The starting design is a 66-residue helical minibinder that rests its first and third helices against a largely helical surface of the target, a sorcin-like protein from Dermacentor.

Target sequence, possibly one domain of the protein: MDALQMYKSLSQLNDWPTQRPISRLTAKFVLDYVLTSGISDDVELVSLAYRAIECWASVFQHFDPEDQGFIPSDVFHEALSASGYNVSKYYVRCLLRASERLGQVSFDNFVKACATTAKVHP

Starting binder: MDELEKVLEILLARFKKEAGNSERDKKIKKRLEKIIKKFKKTGDIKHVEEAATIILRYWFEKEDED

In silico complex, binder last:
């Protein structure tokens, strides 16, 4: 399975909370994460990816109750913690510098950030 | 401290595997090598943060190439 196949499969399933689409690049981040599971079956890989995004989207929605599609940079660490990631402020600072634009983190970049964190933190 | 160093090792391994031979990628590789050397000399965590930030920004801004 490659990133384009993952992107197309996830785009057909786009019914997670917020219902905001993810980019092809973000689908690559999610694919790279779920491949660490050791699953070889494409259907199971997509199912795992969908459940991960569903979880992350639920957290994002909590911090974006007005459904603006962005969360403020100052709640980013709290949002990662709510997603289940116990990470240092030093790591979060680095990740935020890649994730934020004009003091806000988009849903698409939040998913990239969560997928990255899940992959590098066993 | 130890967490971020372990994260940087993972990010560097991925960068080396996936980075191409473009002039941009080669410049980033050289910059990372300099930063890693400074970290090894000084022990200052700022260098680990700088290197991790560079790689993360590179990946977040990289377009899908296929």
């Amino acid at each position: 399975m490659d990133a384009l196949q993952m992107y197309k499969s996830l785009s057909q399933l786009n019914d997670w909370p917020t219902q905001r689409p993810i980019s092809r690049l973000t689908a690559k981040f999610v694919l790279d994460y779920v491949l660490t599971s050791g699953i070889s079956d494409d259907v199971e890989l997509v199912s795992l990816a969908y459940r991960a995004i569903e979880c992350w989207a639920s957290v994002f929605q909590h911090f974006d109750p007005e459904d603006q599609g962005f969360i403020p940079s100052d709640v980013f660490h709290e949002a990662l913690s709510a997603s289940g990631y116990n990470v240092s402020k030093y790591y979060v600072r680095c990740l935020l510098r890649a994730s934020e634009r004009l003091g806000q983190v988009s849903f698409d970049n939040f998913v990239k950030a969560c997928a990255t964190t899940a992959k590098v933190h066993p | 401290m130890d967490e971020l160093e372990k994260v940087l090792e993972i990010l560097l391994a991925r960068f080396k595997k996936e980075a191409g031979n473009s002039e941009r990628d080669k410049k980033i590789k050289k910059r990372l090598e300099k930063i890693i050397k400074k970290f090894k000399k000084t022990g200052d965590i700022k260098h680990v943060e700088e290197a991790a930030t560079i790689i993360l920004r590179y990946w977040f801004e990289k377009e899908d190439e296929d």

Binder helix 1 lies against target Y91, V120 and H121, while helix 3 runs past target C94 and A98 toward F29. All structures and outcomes here are computed predictions, not laboratory measurements. Each design is made from, and compared with, the best one so far, called the reference. Substituted positions always belong to the binder.

## Design 1: positions 4, 53 and 60

The substitutions are L to W at position 4, T to L at position 53 and F to H at position 60. L4 touches target Y91 and C94, T53 meets target R97, and F60 nestles among target F29, L95, A98, S99, K112 and A113.

This design is expected to be a much weaker binder, and it cannot be placed reliably on the target. Polar histidine may suit the largely nonpolar pocket poorly, though the bulky tryptophan or the leucine could also contribute.

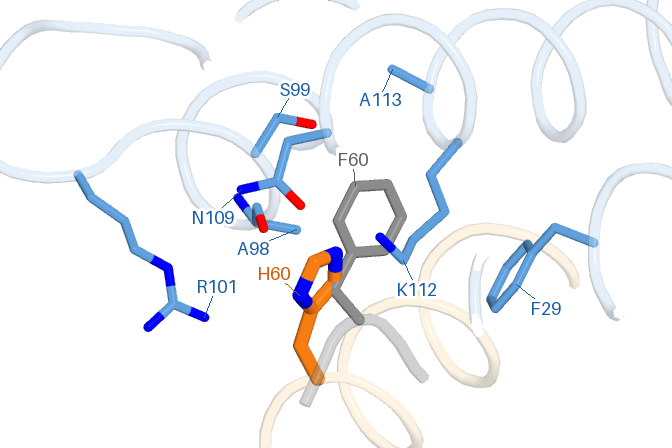
F to H at position 60, with the old side chain gray, the new one orange and target residues, including F29, A98 and K112, blue. Here and below, any dashes link polar atoms that lie close in one sampled model; the description keeps to bonds found in a majority of the models.

## Design 2: positions 3, 49 and 60

Next come E to L at position 3, E to Y at position 49 and F to S at position 60. E3 hydrogen-bonds to target S88 and H121, E49 forms a salt bridge with target R93 and touches C94, and F60 fills its pocket.

Together they are expected to reduce affinity sharply, and no dependable binding arrangement emerges. Removing two interacting carboxylates and a large ring probably weakens several anchors at once.

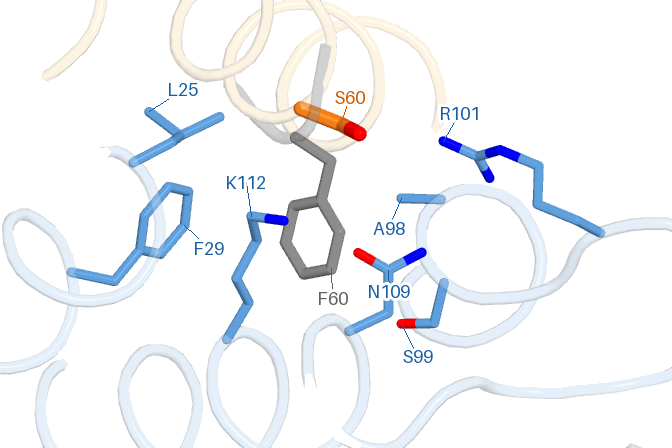
F to S at position 60, overlaid on the earlier pose near target F29, A98 and K112.

## Design 3: positions 28 and 57

This design has I to V at position 28 and R to I at position 57. I28, in helix 2, has no lasting target contact. R57, in helix 3, lies against target R97 and A98 and hydrogen-bonds to the R97 backbone.

The pair is expected to enhance affinity, and the design becomes the reference. I57 keeps both neighbors without the hydrogen bond, while binder A52 loosens from target C94. Removing a positive charge beside a target arginine may help, although the effect of V28 cannot be separated out.

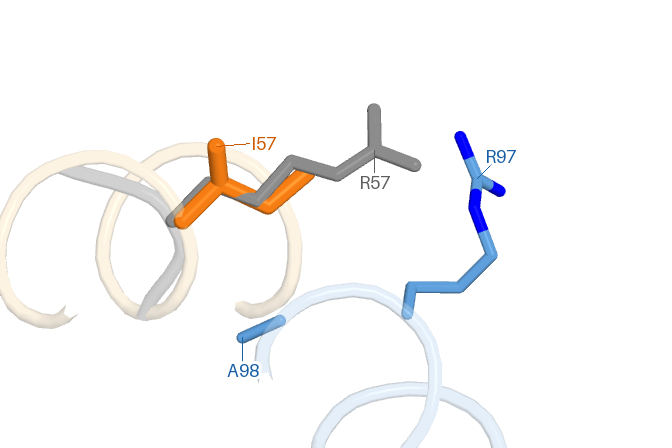
R to I at position 57, beside target R97 and A98.

## Design 4: positions 49, 60 and 61

Here E to K at position 49 joins F to Q at position 60 and E to Q at position 61. E49 and E61 form salt bridges with target R93 and R101, respectively, and F60 occupies the pocket by target F29.

A much weaker binder is expected, with no trustworthy placement. Lysine plausibly repels target R93, while the glutamines supply neither the ring nor the charge they replace.

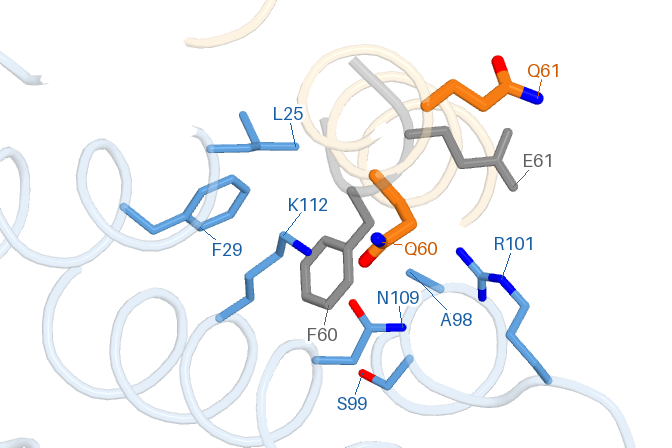
F to Q at position 60 and E to Q at position 61, overlaid on the earlier pose near target F29, A98 and R101.

## Design 5: positions 59, 65 and 66

The substitutions are W to M at position 59, E to N at position 65 and D to H at position 66. In the reference, W59 only grazes target L25 and F29, and the two tail residues make no persistent contact.

This design is expected to be a stronger binder, so all three are carried forward. M59 settles against target F29, while the tail stays free. Flexible methionine may fit that ring more easily, or the less acidic tail may matter.

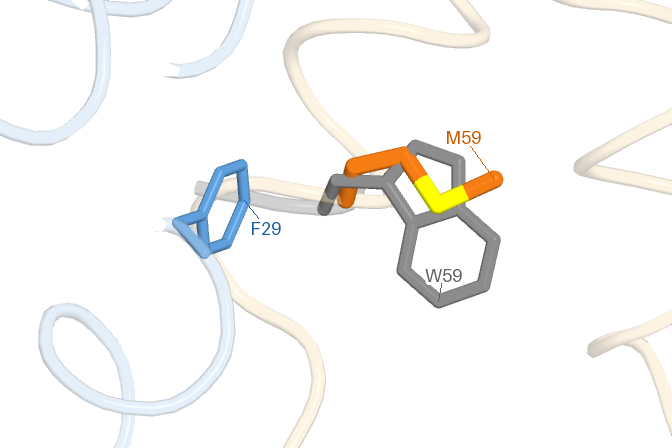
W to M at position 59, beside target F29.

## Design 6: positions 2 and 62

Two loop residues change: D to S at position 2 and K to P at position 62. D2 has no regular partner on the target, and K62 just brushes target L25.

The substitutions are expected to enhance affinity, making this the new reference. S2 stays unengaged and P62 still brushes target L25, so the contacts do not explain the gain.

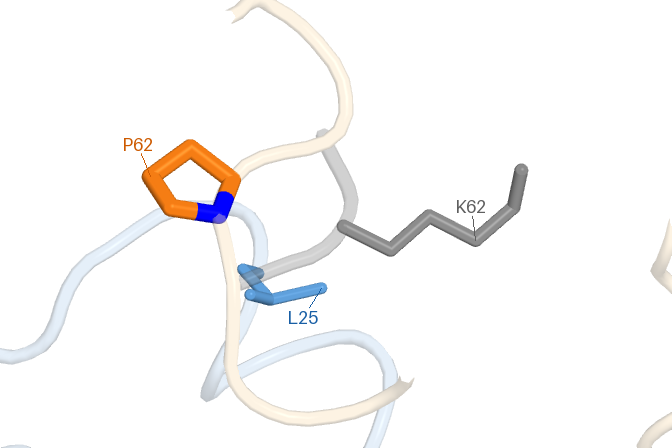
K to P at position 62 near target L25, with the old binder overlaid on the new pose.

## Design 7: positions 9 and 47

E to L at position 9, in helix 1, accompanies H to Y at position 47, in helix 3. Neither original residue consistently touches the target.

Predicted affinity is about the same, and the reference stays. The new side chains also remain outside the interface, which probably explains the tolerance.

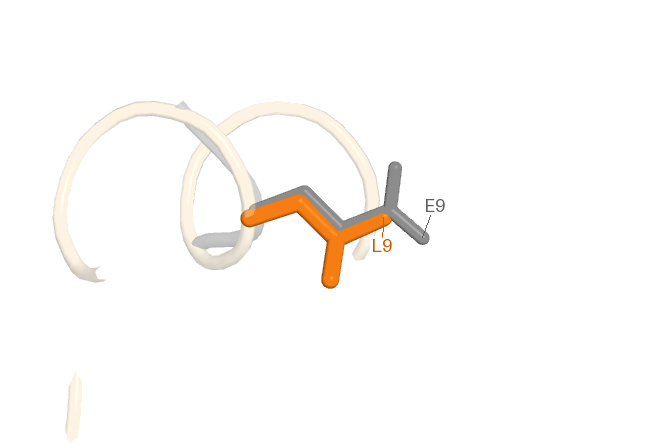
E to L at position 9, with no target residue near enough to draw.

## Design 8: positions 7, 52 and 61

This design combines V to I at position 7, A to V at position 52 and E to T at position 61. V7 sits against target Y91, V120 and H121. A52 skims target C94, and E61 now only skims target L25.

It is expected to be a comparable binder and is not adopted. I7 keeps target Y91 and V120, V52 meets C94, and T61 grazes R101. Binder L11 reaches target V120 and L4 trades target C94 for Y90, but target H121 loses its contact with position 7 and its hydrogen bond with E3. Gains and losses may cancel.

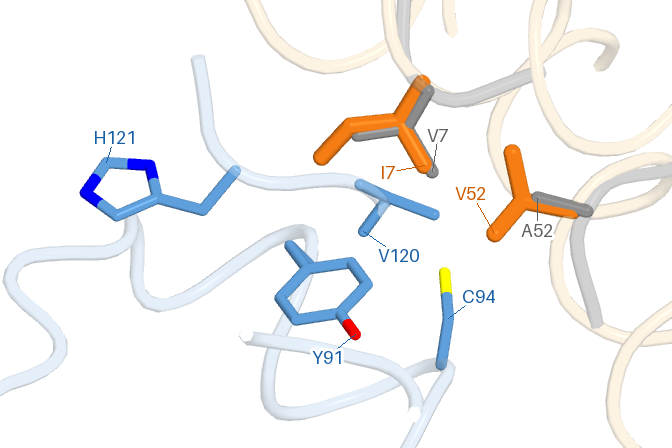
V to I at position 7 and A to V at position 52, with target Y91, C94, V120 and H121.

## Design 9: positions 4 and 56

The substitutions are L to Y at position 4 and L to F at position 56. L4 rests on target Y91 and C94, and L56 on target C94 and L95.

They are expected to reduce affinity greatly. F56 adds target Y91 and T116 to its neighbors, but Y4 shifts to target Y90 and binder E3 loses its hydrogen bonds to target S88. The larger rings may push the start of helix 1 out of place, outweighing the added contacts.

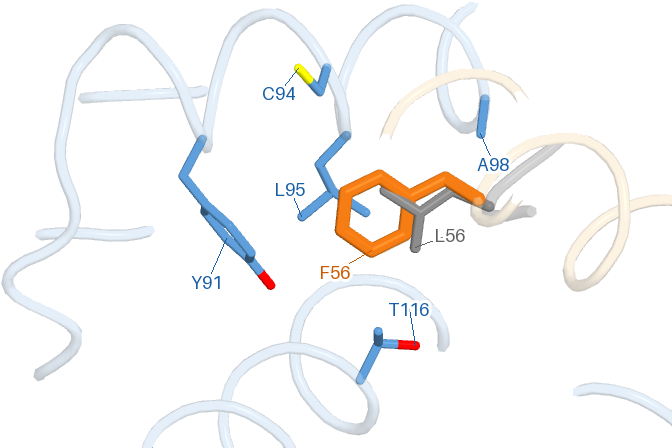
L to F at position 56, among target Y91, C94, L95 and T116.

## Design 10: positions 7 and 52

V to I at position 7 and A to V at position 52 now appear on their own. V7 contacts target Y91, V120 and H121, while A52 scarcely reaches target C94.

Little change in affinity is expected, so the reference holds. Binder V52 and T53 engage target C94, and I57 gains contact with target R97. However, I7 lets go of target H121 and L4 again moves from target C94 to Y90. The extra bulk seems merely to redistribute contacts.

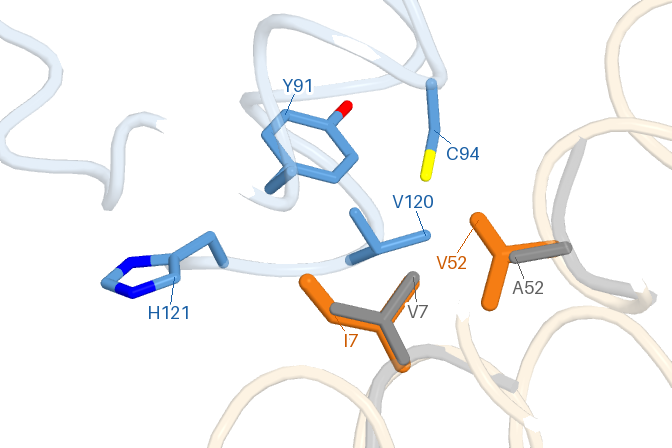
V to I at position 7 and A to V at position 52, near target Y91, C94, V120 and H121.

## Design 11: positions 31 and 52

Here R to K at position 31 joins A to V at position 52. R31, in helix 2, has no stable target contact, and A52 lightly touches target C94.

This design is expected to bind about as well as the reference, which is kept. K31 stays uninvolved and V52 meets target C94, while binder L4 and L11 gain target Y90 and V120, respectively. These additions apparently contribute little.

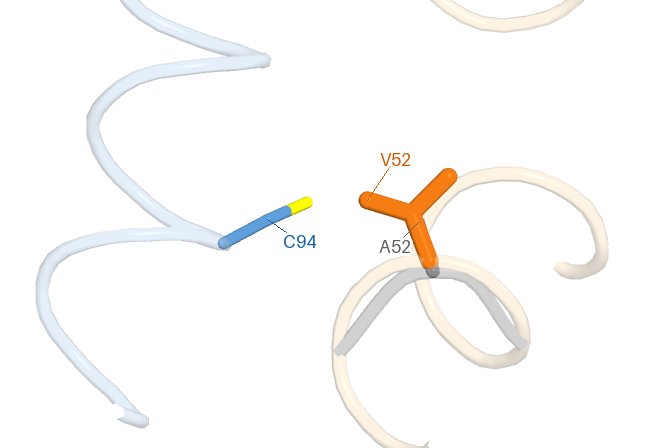
A to V at position 52, beside target C94.

## Design 12: positions 7, 9 and 31

The substitutions are V to I at position 7, E to L at position 9 and R to K at position 31. Of the original residues, only V7 steadily touches the target, at Y91, V120 and H121.

Expected affinity hardly moves, and nothing is carried forward. I7 loses target H121, binder L4 loses target C94, and binder E49 gains target Y90, while L9 and K31 stay clear. Isoleucine again looks tolerated without offering an advantage.

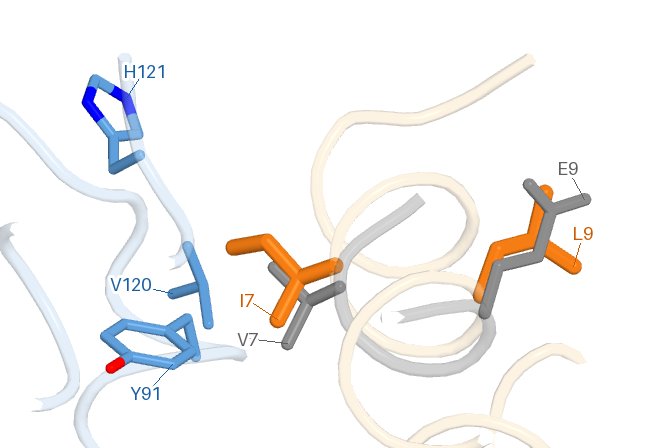
V to I at position 7 and E to L at position 9, with target Y91, V120 and H121.

## Design 13: positions 7 and 53

V to F at position 7 comes with T to F at position 53. V7 lies among target Y91, V120 and H121, and T53 leans on target R97.

The result is expected to be a far weaker binder. F53 keeps target R97 and F7 keeps Y91 and V120, but not H121. Binder E3 also loses its hydrogen bond to target H121, and L4 leaves target Y91. Crowding around position 7 is plausible, though F53 may share responsibility.

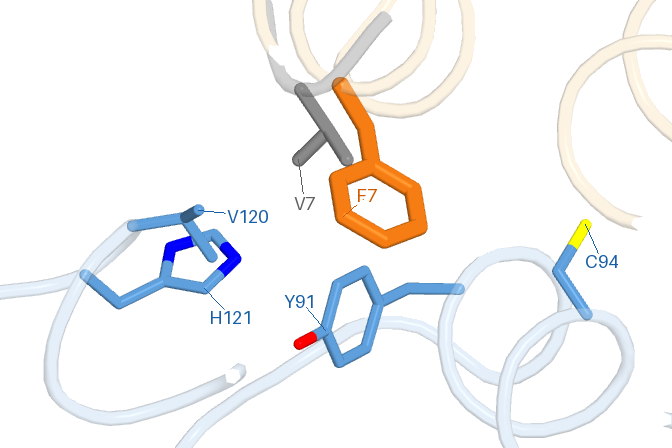
V to F at position 7, among target Y91, C94, V120 and H121.

## Design 14: positions 14 and 59

This design has R to D at position 14 and M to W at position 59. R14 forms a salt bridge with target D32 but sits near the like charges of target K28 and K119. M59 touches target F29.

Affinity is expected to stay similar, leaving the reference in place. D14 pairs with target K119, and W59 contacts target F29. This mixed-charge patch may accept either charge, although the two substitutions could offset each other.

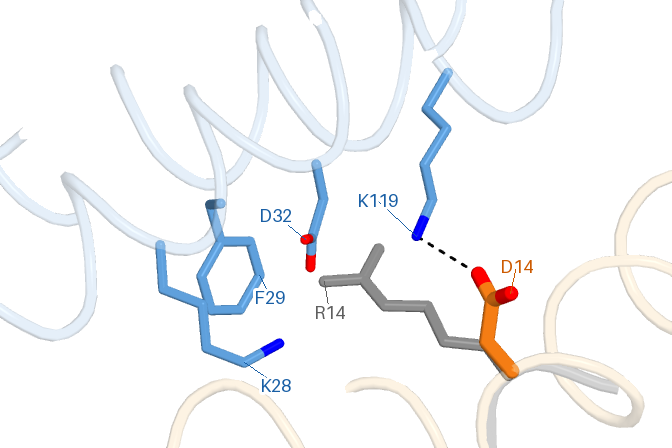
R to D at position 14, near target K28, D32 and K119.

## Design 15: positions 3, 57 and 60

The substitutions are E to T at position 3, I to A at position 57 and F to P at position 60. E3 hydrogen-bonds to target S88 and H121, I57 rests on target A98, and F60 fills the adjoining pocket.

A large reduction in affinity is expected, and the binder's placement becomes uncertain. All three side chains shrink, probably giving up contacts, and proline may also distort the end of helix 3.

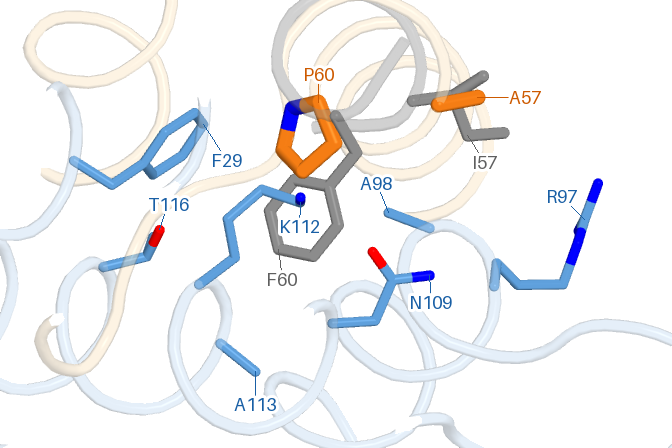
F to P at position 60 and I to A at position 57, overlaid on the earlier pose near target F29, R97 and A98.

## Design 16: positions 18, 49 and 61

Three glutamates change: E to D at position 18, E to F at position 49 and E to A at position 61. E18 pairs with target K28 near D32, E49 pairs with target R93 and touches C94, and E61 brushes target L25.

This design is expected to be a much weaker binder. D18 keeps its salt bridge, A61 has no lasting contact, and F49 retains only target C94. Losing the bridge to target R93 is the likeliest cause, though no design isolates it.

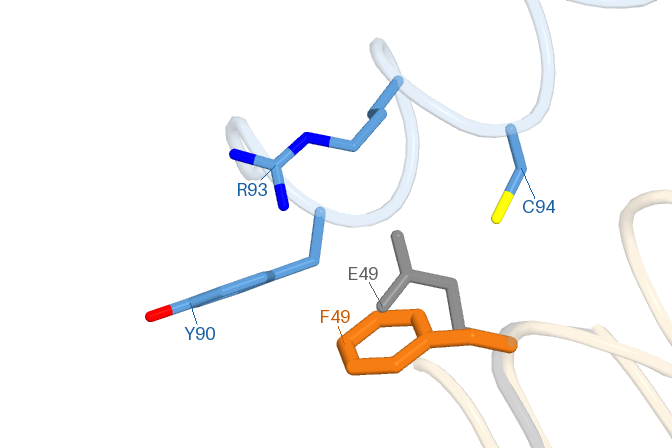
E to F at position 49, beside target Y90, R93 and C94.

## The resulting binder

Design 6 is the best overall and is expected to be a much stronger binder than the start. It carries the substitutions from designs 3, 5 and 6.

Final binder: MSELEKVLEILLARFKKEAGNSERDKKVKKRLEKIIKKFKKTGDIKHVEEAATIILIYMFEPEDNH

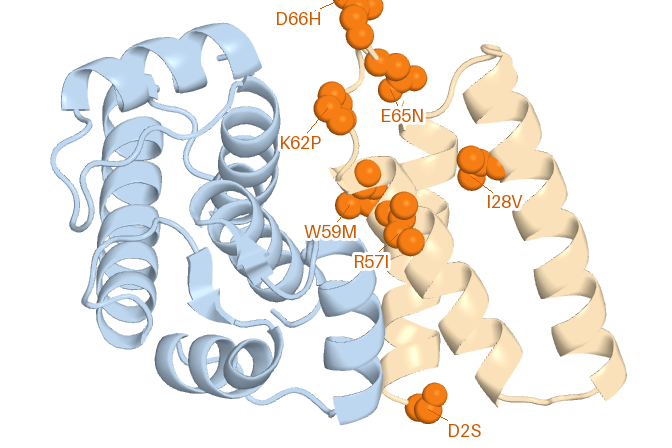
The final complex, with the target pale blue, the binder pale orange and side chains that differ from the start as orange spheres.

Because substitutions always come in groups, lessons about single positions are inferences. The predictions favor phenylalanine at position 60, in the pocket lined by target F29, L95 and A113. They also favor glutamate at position 49 opposite target R93, and at position 3 for hydrogen bonds to target S88 and H121. Every design that replaces one of these has much lower predicted affinity.

Between those anchors, the predictions favor medium-sized nonpolar side chains: leucine at positions 4 and 56, valine or isoleucine at 7, and isoleucine at 57, with methionine or tryptophan at 59 beside target F29. Positions 9, 14, 31, 47 and 52 appear more forgiving. The changes to avoid, on these predictions, are polar residues or proline at position 60, loss of the acids at 3 and 49, and bulky aromatic rings at 4, 7, 53 and 56.